Fitting an antibody to a MarR family regulator

A histidine on one of the target's helices sits amid the site explored here, with hydrophobic side chains beside it and charged ones farther out. The target is a MarR family transcriptional regulator from Pseudonocardiaceae, possibly a single domain of it, and the binder is an antibody Fv. Every structure and every change in binding below comes from computation, not experiment.

Target: MTASTLSHRDVEFLKAVADGRVELTASSEPHVYVDGLSCCDQFGARLLIHAGLVRRVPGNGSRIPAKLTDAGRDAIR

Starting design: VH: EVQLVESGGGLVQPGGSLRLSCAASGFTLSLWFIHWVRQAPGKGLEWVGWIFLRMDKADYADSVKGRFTISADTSKNTAYLQMNSLRAEDTAVYYCARQDLPVLYWGQGTLVTVSS VL: DIQMTQSPSSLSASVGDRVTITCRASQDIDDVLAWYQQKPGKAPKLLIYSADSLESGVPSRFSGSGSGTDFTLTISSLQPEDFATYYCQQGESTRFTFGQGTKVEIK

Predicted starting complex, target first:
């Protein structure tokens, strides 16, 4: 367990990103999909994205794969 | 409205210590990476370090590691930069900044002068 | 750490001129590059994020381009309030680094 204040739900979301299961829409306030379904905690997911733990893979499309940043990978180690 | 206000700058002798404050308003400081960036007179911008309380972590530029410590007080929504063993080359305006995505939103800065 | 090299270090231009500033990263940073404007005695102000996206409230005469290692900030028609120093910043690493700055002066 890391010494962070990230919740279990936050960590599970980050793990889903690491597994390639998360997609984002192309806006500055993206809609978040996990396994093709709308994420039930859009606010929590967006907070992790804006904090800099998750970003979009550069590319085209209405839904773009997400990846972990270095900080995001560190958060689930 | 998001604001950051630095304070605590001043004149200090080499080898001395100083603590800077970064008071945040309009957002919860503990949810974001908070960076310190400095700018020596007439020079460019130099990243100093960051703190991210959600991971209980901080990181520092090699030039300050071991001498500077970043901390925060969530009850005051304030971050701090403790500067020890100060040198003349630490003379700069010190900014705190909130990271949103990989970009920075800056405070107004506070001047630290290290001189005999 | 990722090194950022800006060019030119300074330039002189007249109101109405088109101004181009370049920034080169020492390694691929995708599109994770920001541009800031700084006036004397003031904090840097964000202009462009993600290489080419305009920050809210920034005039449309500012634009950015590039990806990978080579990036450009363009001011299409220089205005009196644009005389300032400009910095690029990479955010691919959390250990942010900045270009050395480009001072834009009135001719």

The prefixes H: and L: mark the antibody's heavy and light chains, each numbered sequentially, and residues without a prefix belong to the target.

At the start, CDR-H3 hydrogen-bonds to that histidine, H50, while hydrophobic residues of CDR-H1 and CDR-H2 cover L47, A51, L53 and A71. Salt bridges join H:R54 to D10, H:K57 to D74, and both L:D30 and L:E92 to R55. Each trial makes one or two substitutions in the incumbent, the best design so far.

1. What do D to G at position H:56 and E to Y at position L:92 do to binding? They are predicted to impair it severely, and the starting design stays. L:E92, in CDR-L3, pairs with R55, a salt bridge that neutral tyrosine cannot make. H:D56 has no consistent target contact, though glycine could loosen CDR-H2. The variant has no reliable pose, and either substitution could be responsible.

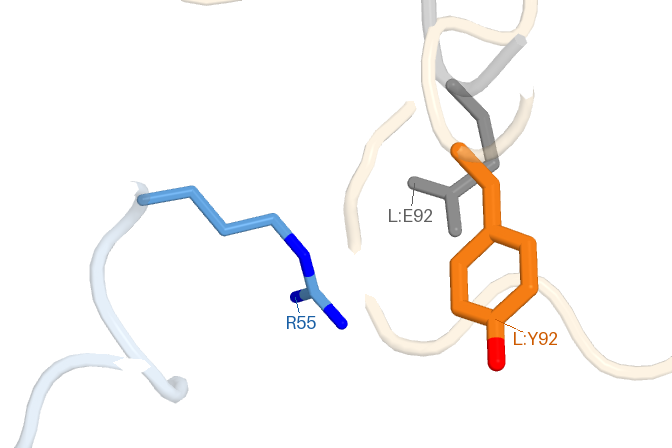
E to Y at L:92 near R55, with the old side chain gray, the new one orange and the target blue. Only one of the repeated predictions is pictured each time, with dashes for its possible hydrogen bonds; a bond that most other predictions lack is treated as absent in the text.

2. Would weaker binding be expected with L to E at position H:101 and D to E at position L:30? No, much better binding is predicted, and this becomes the incumbent. H:E101, in CDR-H3, keeps the leucine's I49 contact and backbone hydrogen bond to H50, and adds packing and another hydrogen bond there, while H:D100 loses its own. In CDR-L1, the longer L:E30 reaches K67 as well as R55. Either set of new contacts could account for the gain.

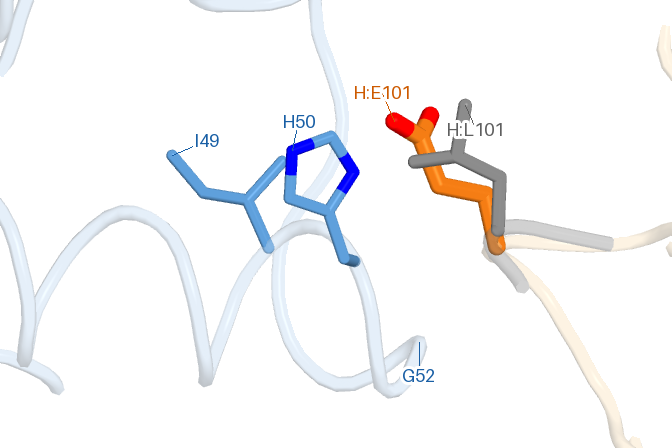
L to E at H:101, with I49, H50 and G52.

3. Might P to S at position H:102 with E to D at position L:92 be expected to bind more poorly? No, it is predicted to bind better, and both are carried forward. The serine grazes R55 where the proline had no lasting contact, and the shorter L:D92 keeps its salt bridge to R55. H:D100 regains its hydrogen bond to H50 as H:E101 gives up its added one, and L:T94 settles against A71. These small shifts do not single out a cause.

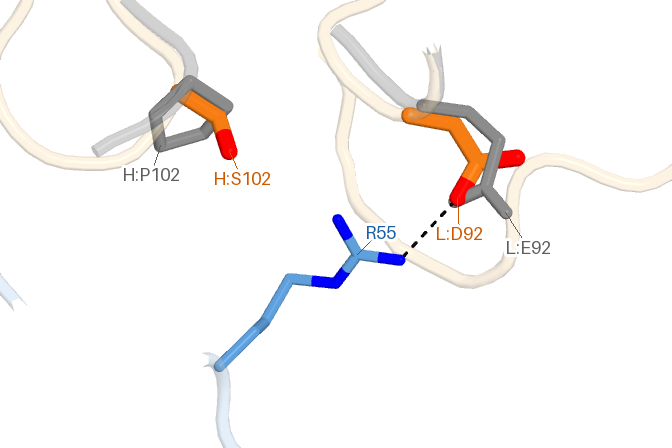
E to D at L:92 and P to S at H:102, with R55.

4. Does E to P at position H:101 reduce predicted binding? No, binding holds in the model, and the incumbent stays. Proline, which has no amide hydrogen, rests against H50 without the glutamate's backbone hydrogen bond. H:W32 also leaves L47, and L:T94 leaves A71. That backbone bond appears dispensable, at least when packing replaces it.

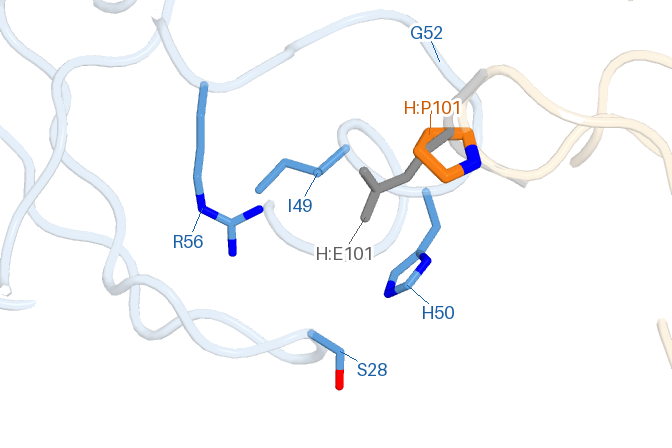
E to P at H:101, with I49, H50 and G52.

5. Is F to V at position H:52 an improvement over the incumbent? No, it is a large predicted step backward. The phenylalanine, in CDR-H2, lies against A51 and L53, whereas the smaller valine makes no sustained contact. H:R54 also loses its backbone hydrogen bond to L6, and H:M55 comes away from D74. The ring probably both covers a hydrophobic patch and seats the rest of its loop.

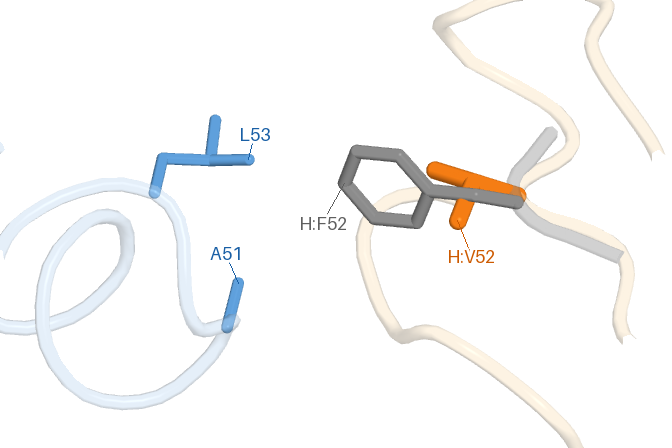
F to V at H:52, with A51 and L53.

6. What does E to D at position L:30 do to binding? It leaves predicted binding about unchanged, so the glutamate stays. The restored aspartate keeps the P58 contact and the K67 salt bridge but loses R55, which gains a hydrogen bond from the backbone of L:G91. Either acid seems to suit this basic patch. That hints that H:101 mattered more in trial 2, although the surrounding design has since changed.

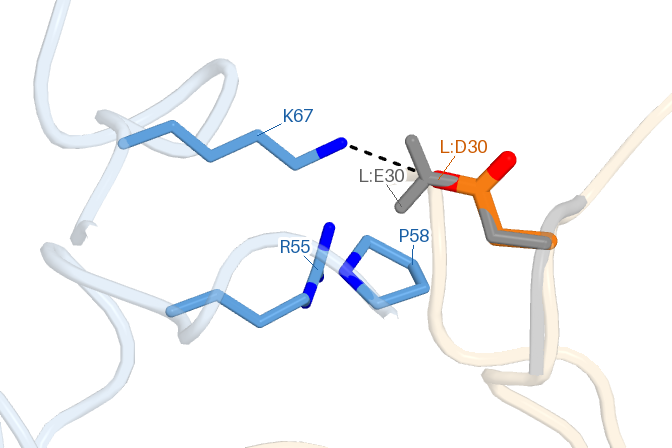
E to D at L:30, with R55, P58 and K67.

7. Would weaker binding be expected with R to F at position H:54? Yes, far weaker binding is predicted, and the substitution is dropped. This CDR-H2 arginine lies along S4 and L6, makes a backbone hydrogen bond with L6 and pairs with D10. Phenylalanine packs against S4, T5, L6 and L48 but makes neither polar interaction. Broader hydrophobic contact apparently cannot make up for them.

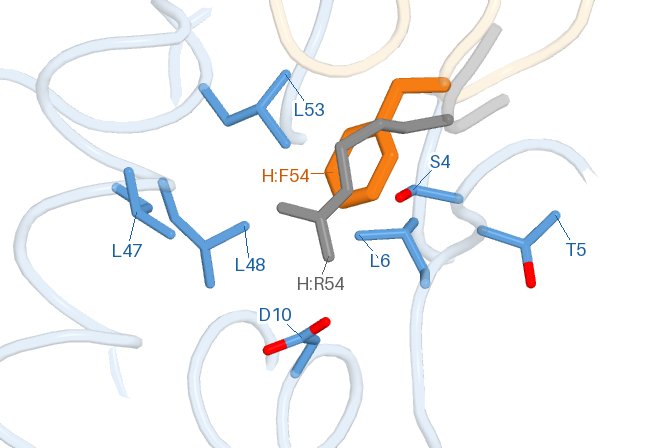
R to F at H:54, with S4, T5, L6, D10 and L48.

8. Might F to L at position H:52 with Q to N at position H:99 be expected to bind more poorly? Yes, much poorer binding is expected, and neither is kept. Leucine stays hydrophobic but lacks the flat ring that covers A51 and L53. Asparagine shortens a CDR-H3 residue that only brushes H50, A51 and G52. No dependable pose emerges; trial 5 makes H:52 the likelier culprit without clearing H:99.

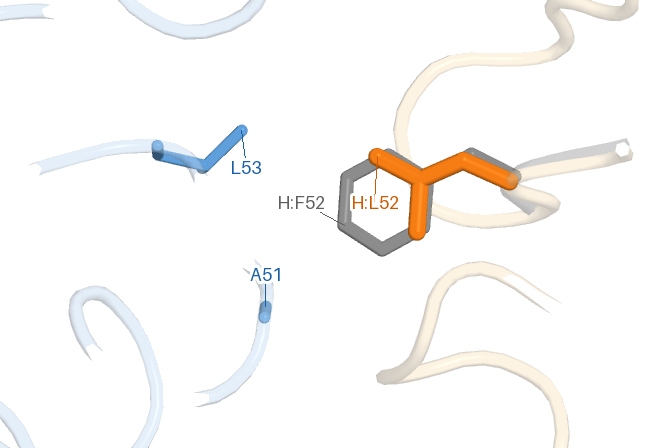
F to L at H:52, with A51 and L53.

9. Do L to Y at position H:31 and R to V at position H:54 reduce predicted binding? Yes, they reduce it, and the incumbent stands. In CDR-H1, the leucine's packing on L47 gives way to glancing tyrosine contacts with T5, L6, D10 and A51. Valine keeps only the packing on L6, and H:F52 slips off A51. Losing the arginine's polar interactions plausibly contributes, but the tyrosine may too.

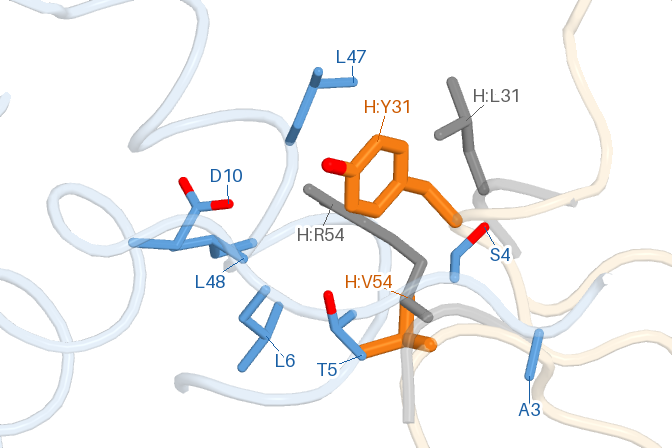
L to Y at H:31 and R to V at H:54, with L6, D10 and L47.

10. Is F to H at position H:52 with D to N at position H:100 an improvement? No, it is predicted to be far worse and is set aside. Histidine offers a smaller, polar ring to the hydrophobic A51 and L53. Asparagine removes the charge from a residue that hydrogen-bonds to H50, though it could still make such a bond in principle. With no trustworthy pose, the two effects cannot be separated.

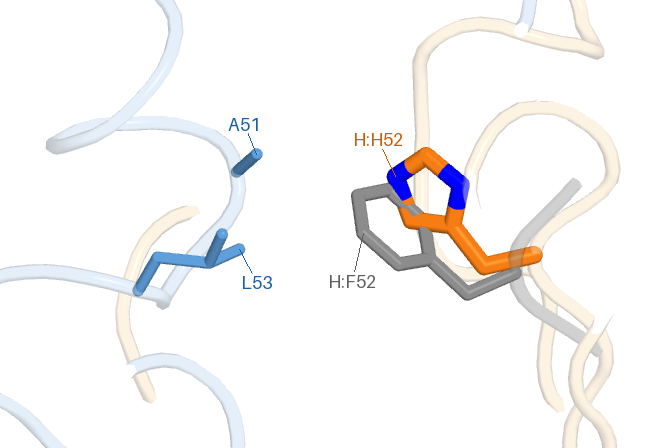
F to H at H:52, with A51 and L53, the variant laid onto the earlier design's pose.

11. What do F to W at position H:52 and Q to W at position H:99 do to binding? They are predicted to impair it greatly, so both are discarded. The original residues each border A51, the phenylalanine closely and the glutamine lightly. Two tryptophans may overcrowd that spot, but the model finds no convincing pose in which to check.

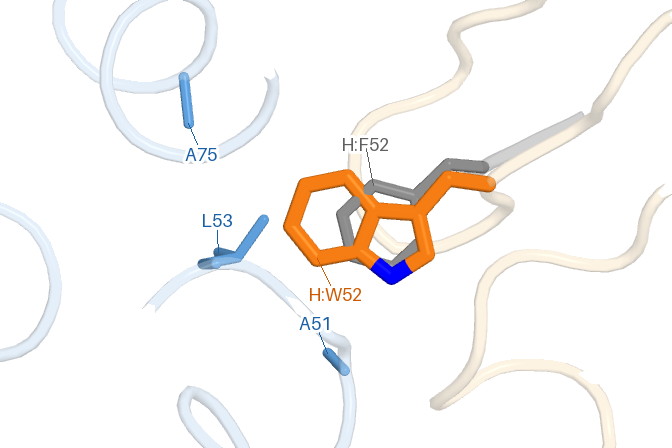
F to W at H:52, with A51, L53 and A75.

12. Would weaker binding be expected with Q to H at position H:99 and D to P at position H:100? Yes, much weaker binding is predicted, and the incumbent remains. Proline cannot reproduce the aspartate's side-chain hydrogen bond to H50, and histidine puts a ring where glutamine skims H50, A51 and G52. The pair may also distort CDR-H3, although the pose is too uncertain to tell.

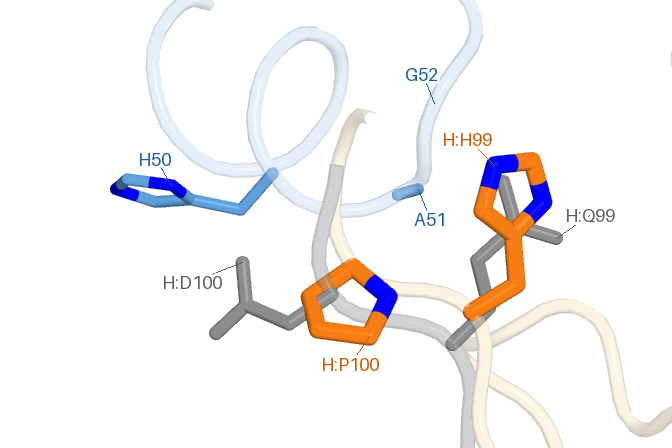
Q to H at H:99 and D to P at H:100, with H50, A51 and G52.

13. Might E to N at position H:101 be expected to bind more poorly? No, predicted binding is similar, and the glutamate is retained. Asparagine preserves the backbone hydrogen bond with H50 and adds another hydrogen bond to it, for no evident gain. Together with the proline result, this suggests that H:101 does not need a negative charge.

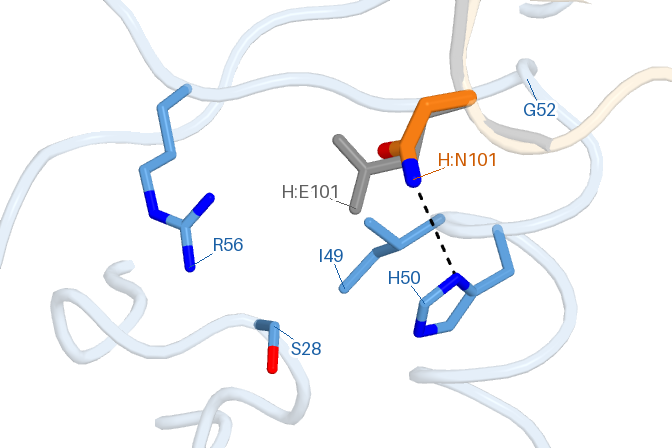
E to N at H:101, with I49, H50 and G52.

14. Do R to W at position H:54 and Q to L at position H:99 reduce predicted binding? Yes, sharply, and neither is adopted. Tryptophan hydrogen-bonds to T5 and packs against T5, L6, L47, L48 and A51, but the D10 salt bridge and the backbone bond with L6 are gone, and H:W32 loses L47. H:L99 makes the same faint contacts as glutamine. Trial 7 points to H:54 as the probable cause, despite the tryptophan's extensive contacts.

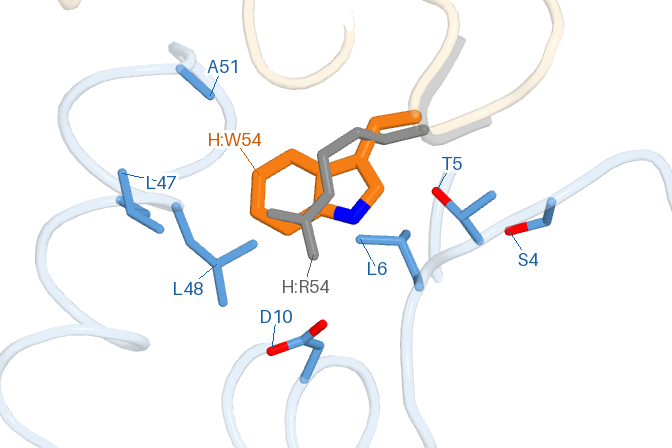
R to W at H:54, with T5, L6, D10, L47, L48 and A51.

15. Is D to Y at position H:100 an improvement over the incumbent? Yes, it is a predicted improvement and becomes the new incumbent. Tyrosine hydrogen-bonds to H50 as the aspartate did and also packs against it, while H:E101 recovers its extra hydrogen bond to the same residue. Histidine can accept both polar and aromatic partners, and tyrosine probably gains by being both.

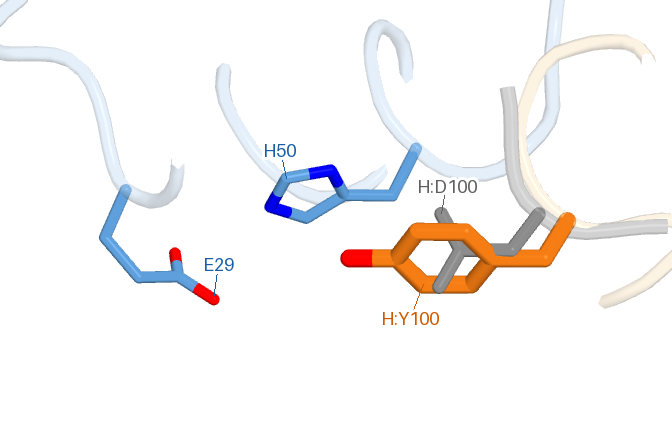
D to Y at H:100, with E29 and H50.

16. What does R to N at position H:54 do to binding? It is predicted to impair it, so the arginine stays. Asparagine keeps the packing and backbone hydrogen bond with L6. It loses the D10 salt bridge and the contacts with S4, which by now include a hydrogen bond to that residue's backbone, and H:F52 loses A51. The L6 bond alone seems insufficient without arginine's reach and charge.

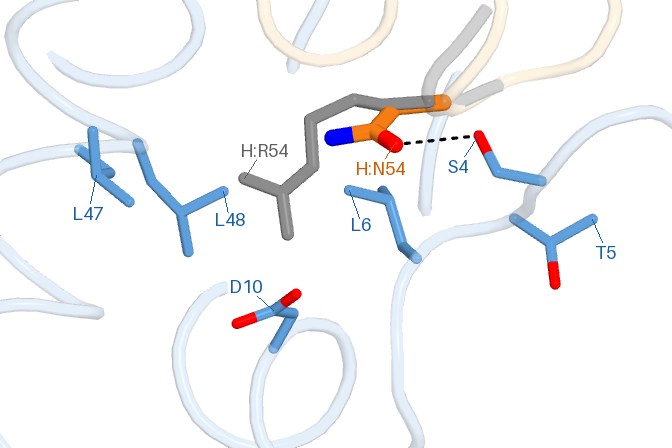
R to N at H:54, with S4, L6 and D10.

17. Would weaker binding be expected with L to F at position H:31 and R to V at position H:54? Yes, weaker binding is predicted, and both are dropped. Phenylalanine gives up the leucine's L47 contact and only grazes A51. Valine again touches just L6, and H:F52 again leaves A51. This echoes trial 9, but since both trials include the valine, neither shows what a ring at H:31 does alone.

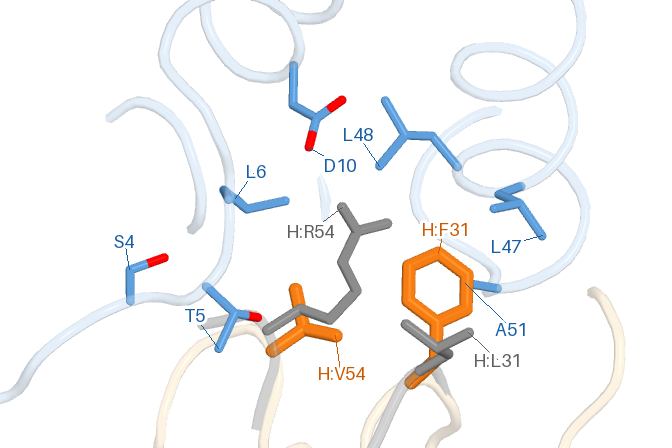
L to F at H:31 and R to V at H:54, with L6, D10, L47 and A51.

18. Might L to F at position H:53 with T to S at position L:94 be expected to bind more poorly? No, comparable binding is expected, and the incumbent is kept. H:53, in CDR-H2, trades light contact with T2, S4 and T5 for light contact with A3. L:94, in CDR-L3, swaps a slight touch on A71 for a backbone hydrogen bond with D70, and H:F33 picks up A51. Both positions look peripheral, though opposing effects could cancel.

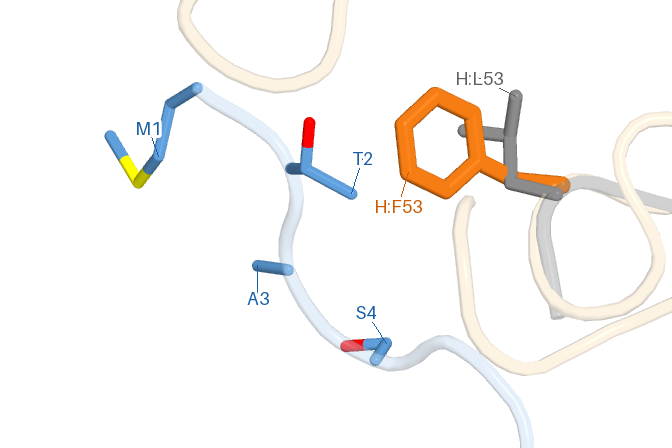
L to F at H:53, with T2, A3 and S4.

The best design is the one from trial 15, with a confidently modelled interface and far better predicted binding than the start. It carries H:Y100, H:E101, H:S102, L:E30 and L:D92.

Final design: VH: EVQLVESGGGLVQPGGSLRLSCAASGFTLSLWFIHWVRQAPGKGLEWVGWIFLRMDKADYADSVKGRFTISADTSKNTAYLQMNSLRAEDTAVYYCARQYESVLYWGQGTLVTVSS VL: DIQMTQSPSSLSASVGDRVTITCRASQDIEDVLAWYQQKPGKAPKLLIYSADSLESGVPSRFSGSGSGTDFTLTISSLQPEDFATYYCQQGDSTRFTFGQGTKVEIK

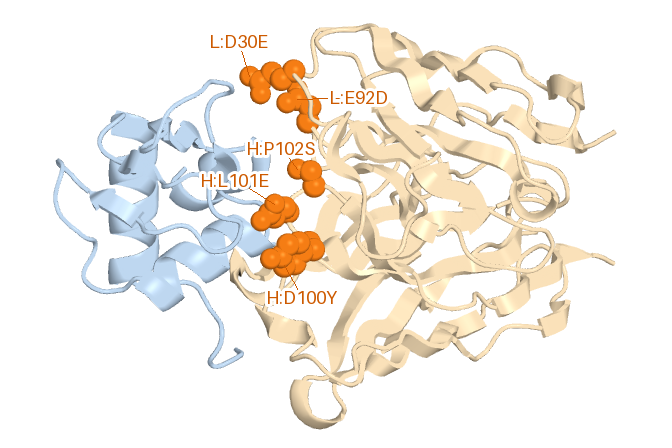
The whole final complex, with the target pale blue, the binder pale orange and side chains that differ from the start as orange spheres.

So what does this target want? The predictions favor phenylalanine at H:52 over A51 and L53, and arginine at H:54 to pair with D10 and lie along S4 and L6. At H50 they favor tyrosine at H:100, which both packs and hydrogen-bonds, while H:101 accepts glutamate, asparagine or proline. The basic patch of R55 and K67 is served by acids at L:30, where either length does, and at L:92. H:W32, H:F33, H:M55, H:K57 and L:V32 complete the interface but are never varied.

The predictions argue against shrinking H:52, and its other replacements also fare badly, though only in pairs. They disfavor trading the arginine at H:54 for a neutral residue, especially a bulky aromatic, however much surface it covers. Leucine at H:31 and glutamine at H:99 are the cautious choices, since their replacements appear only alongside other suspect substitutions.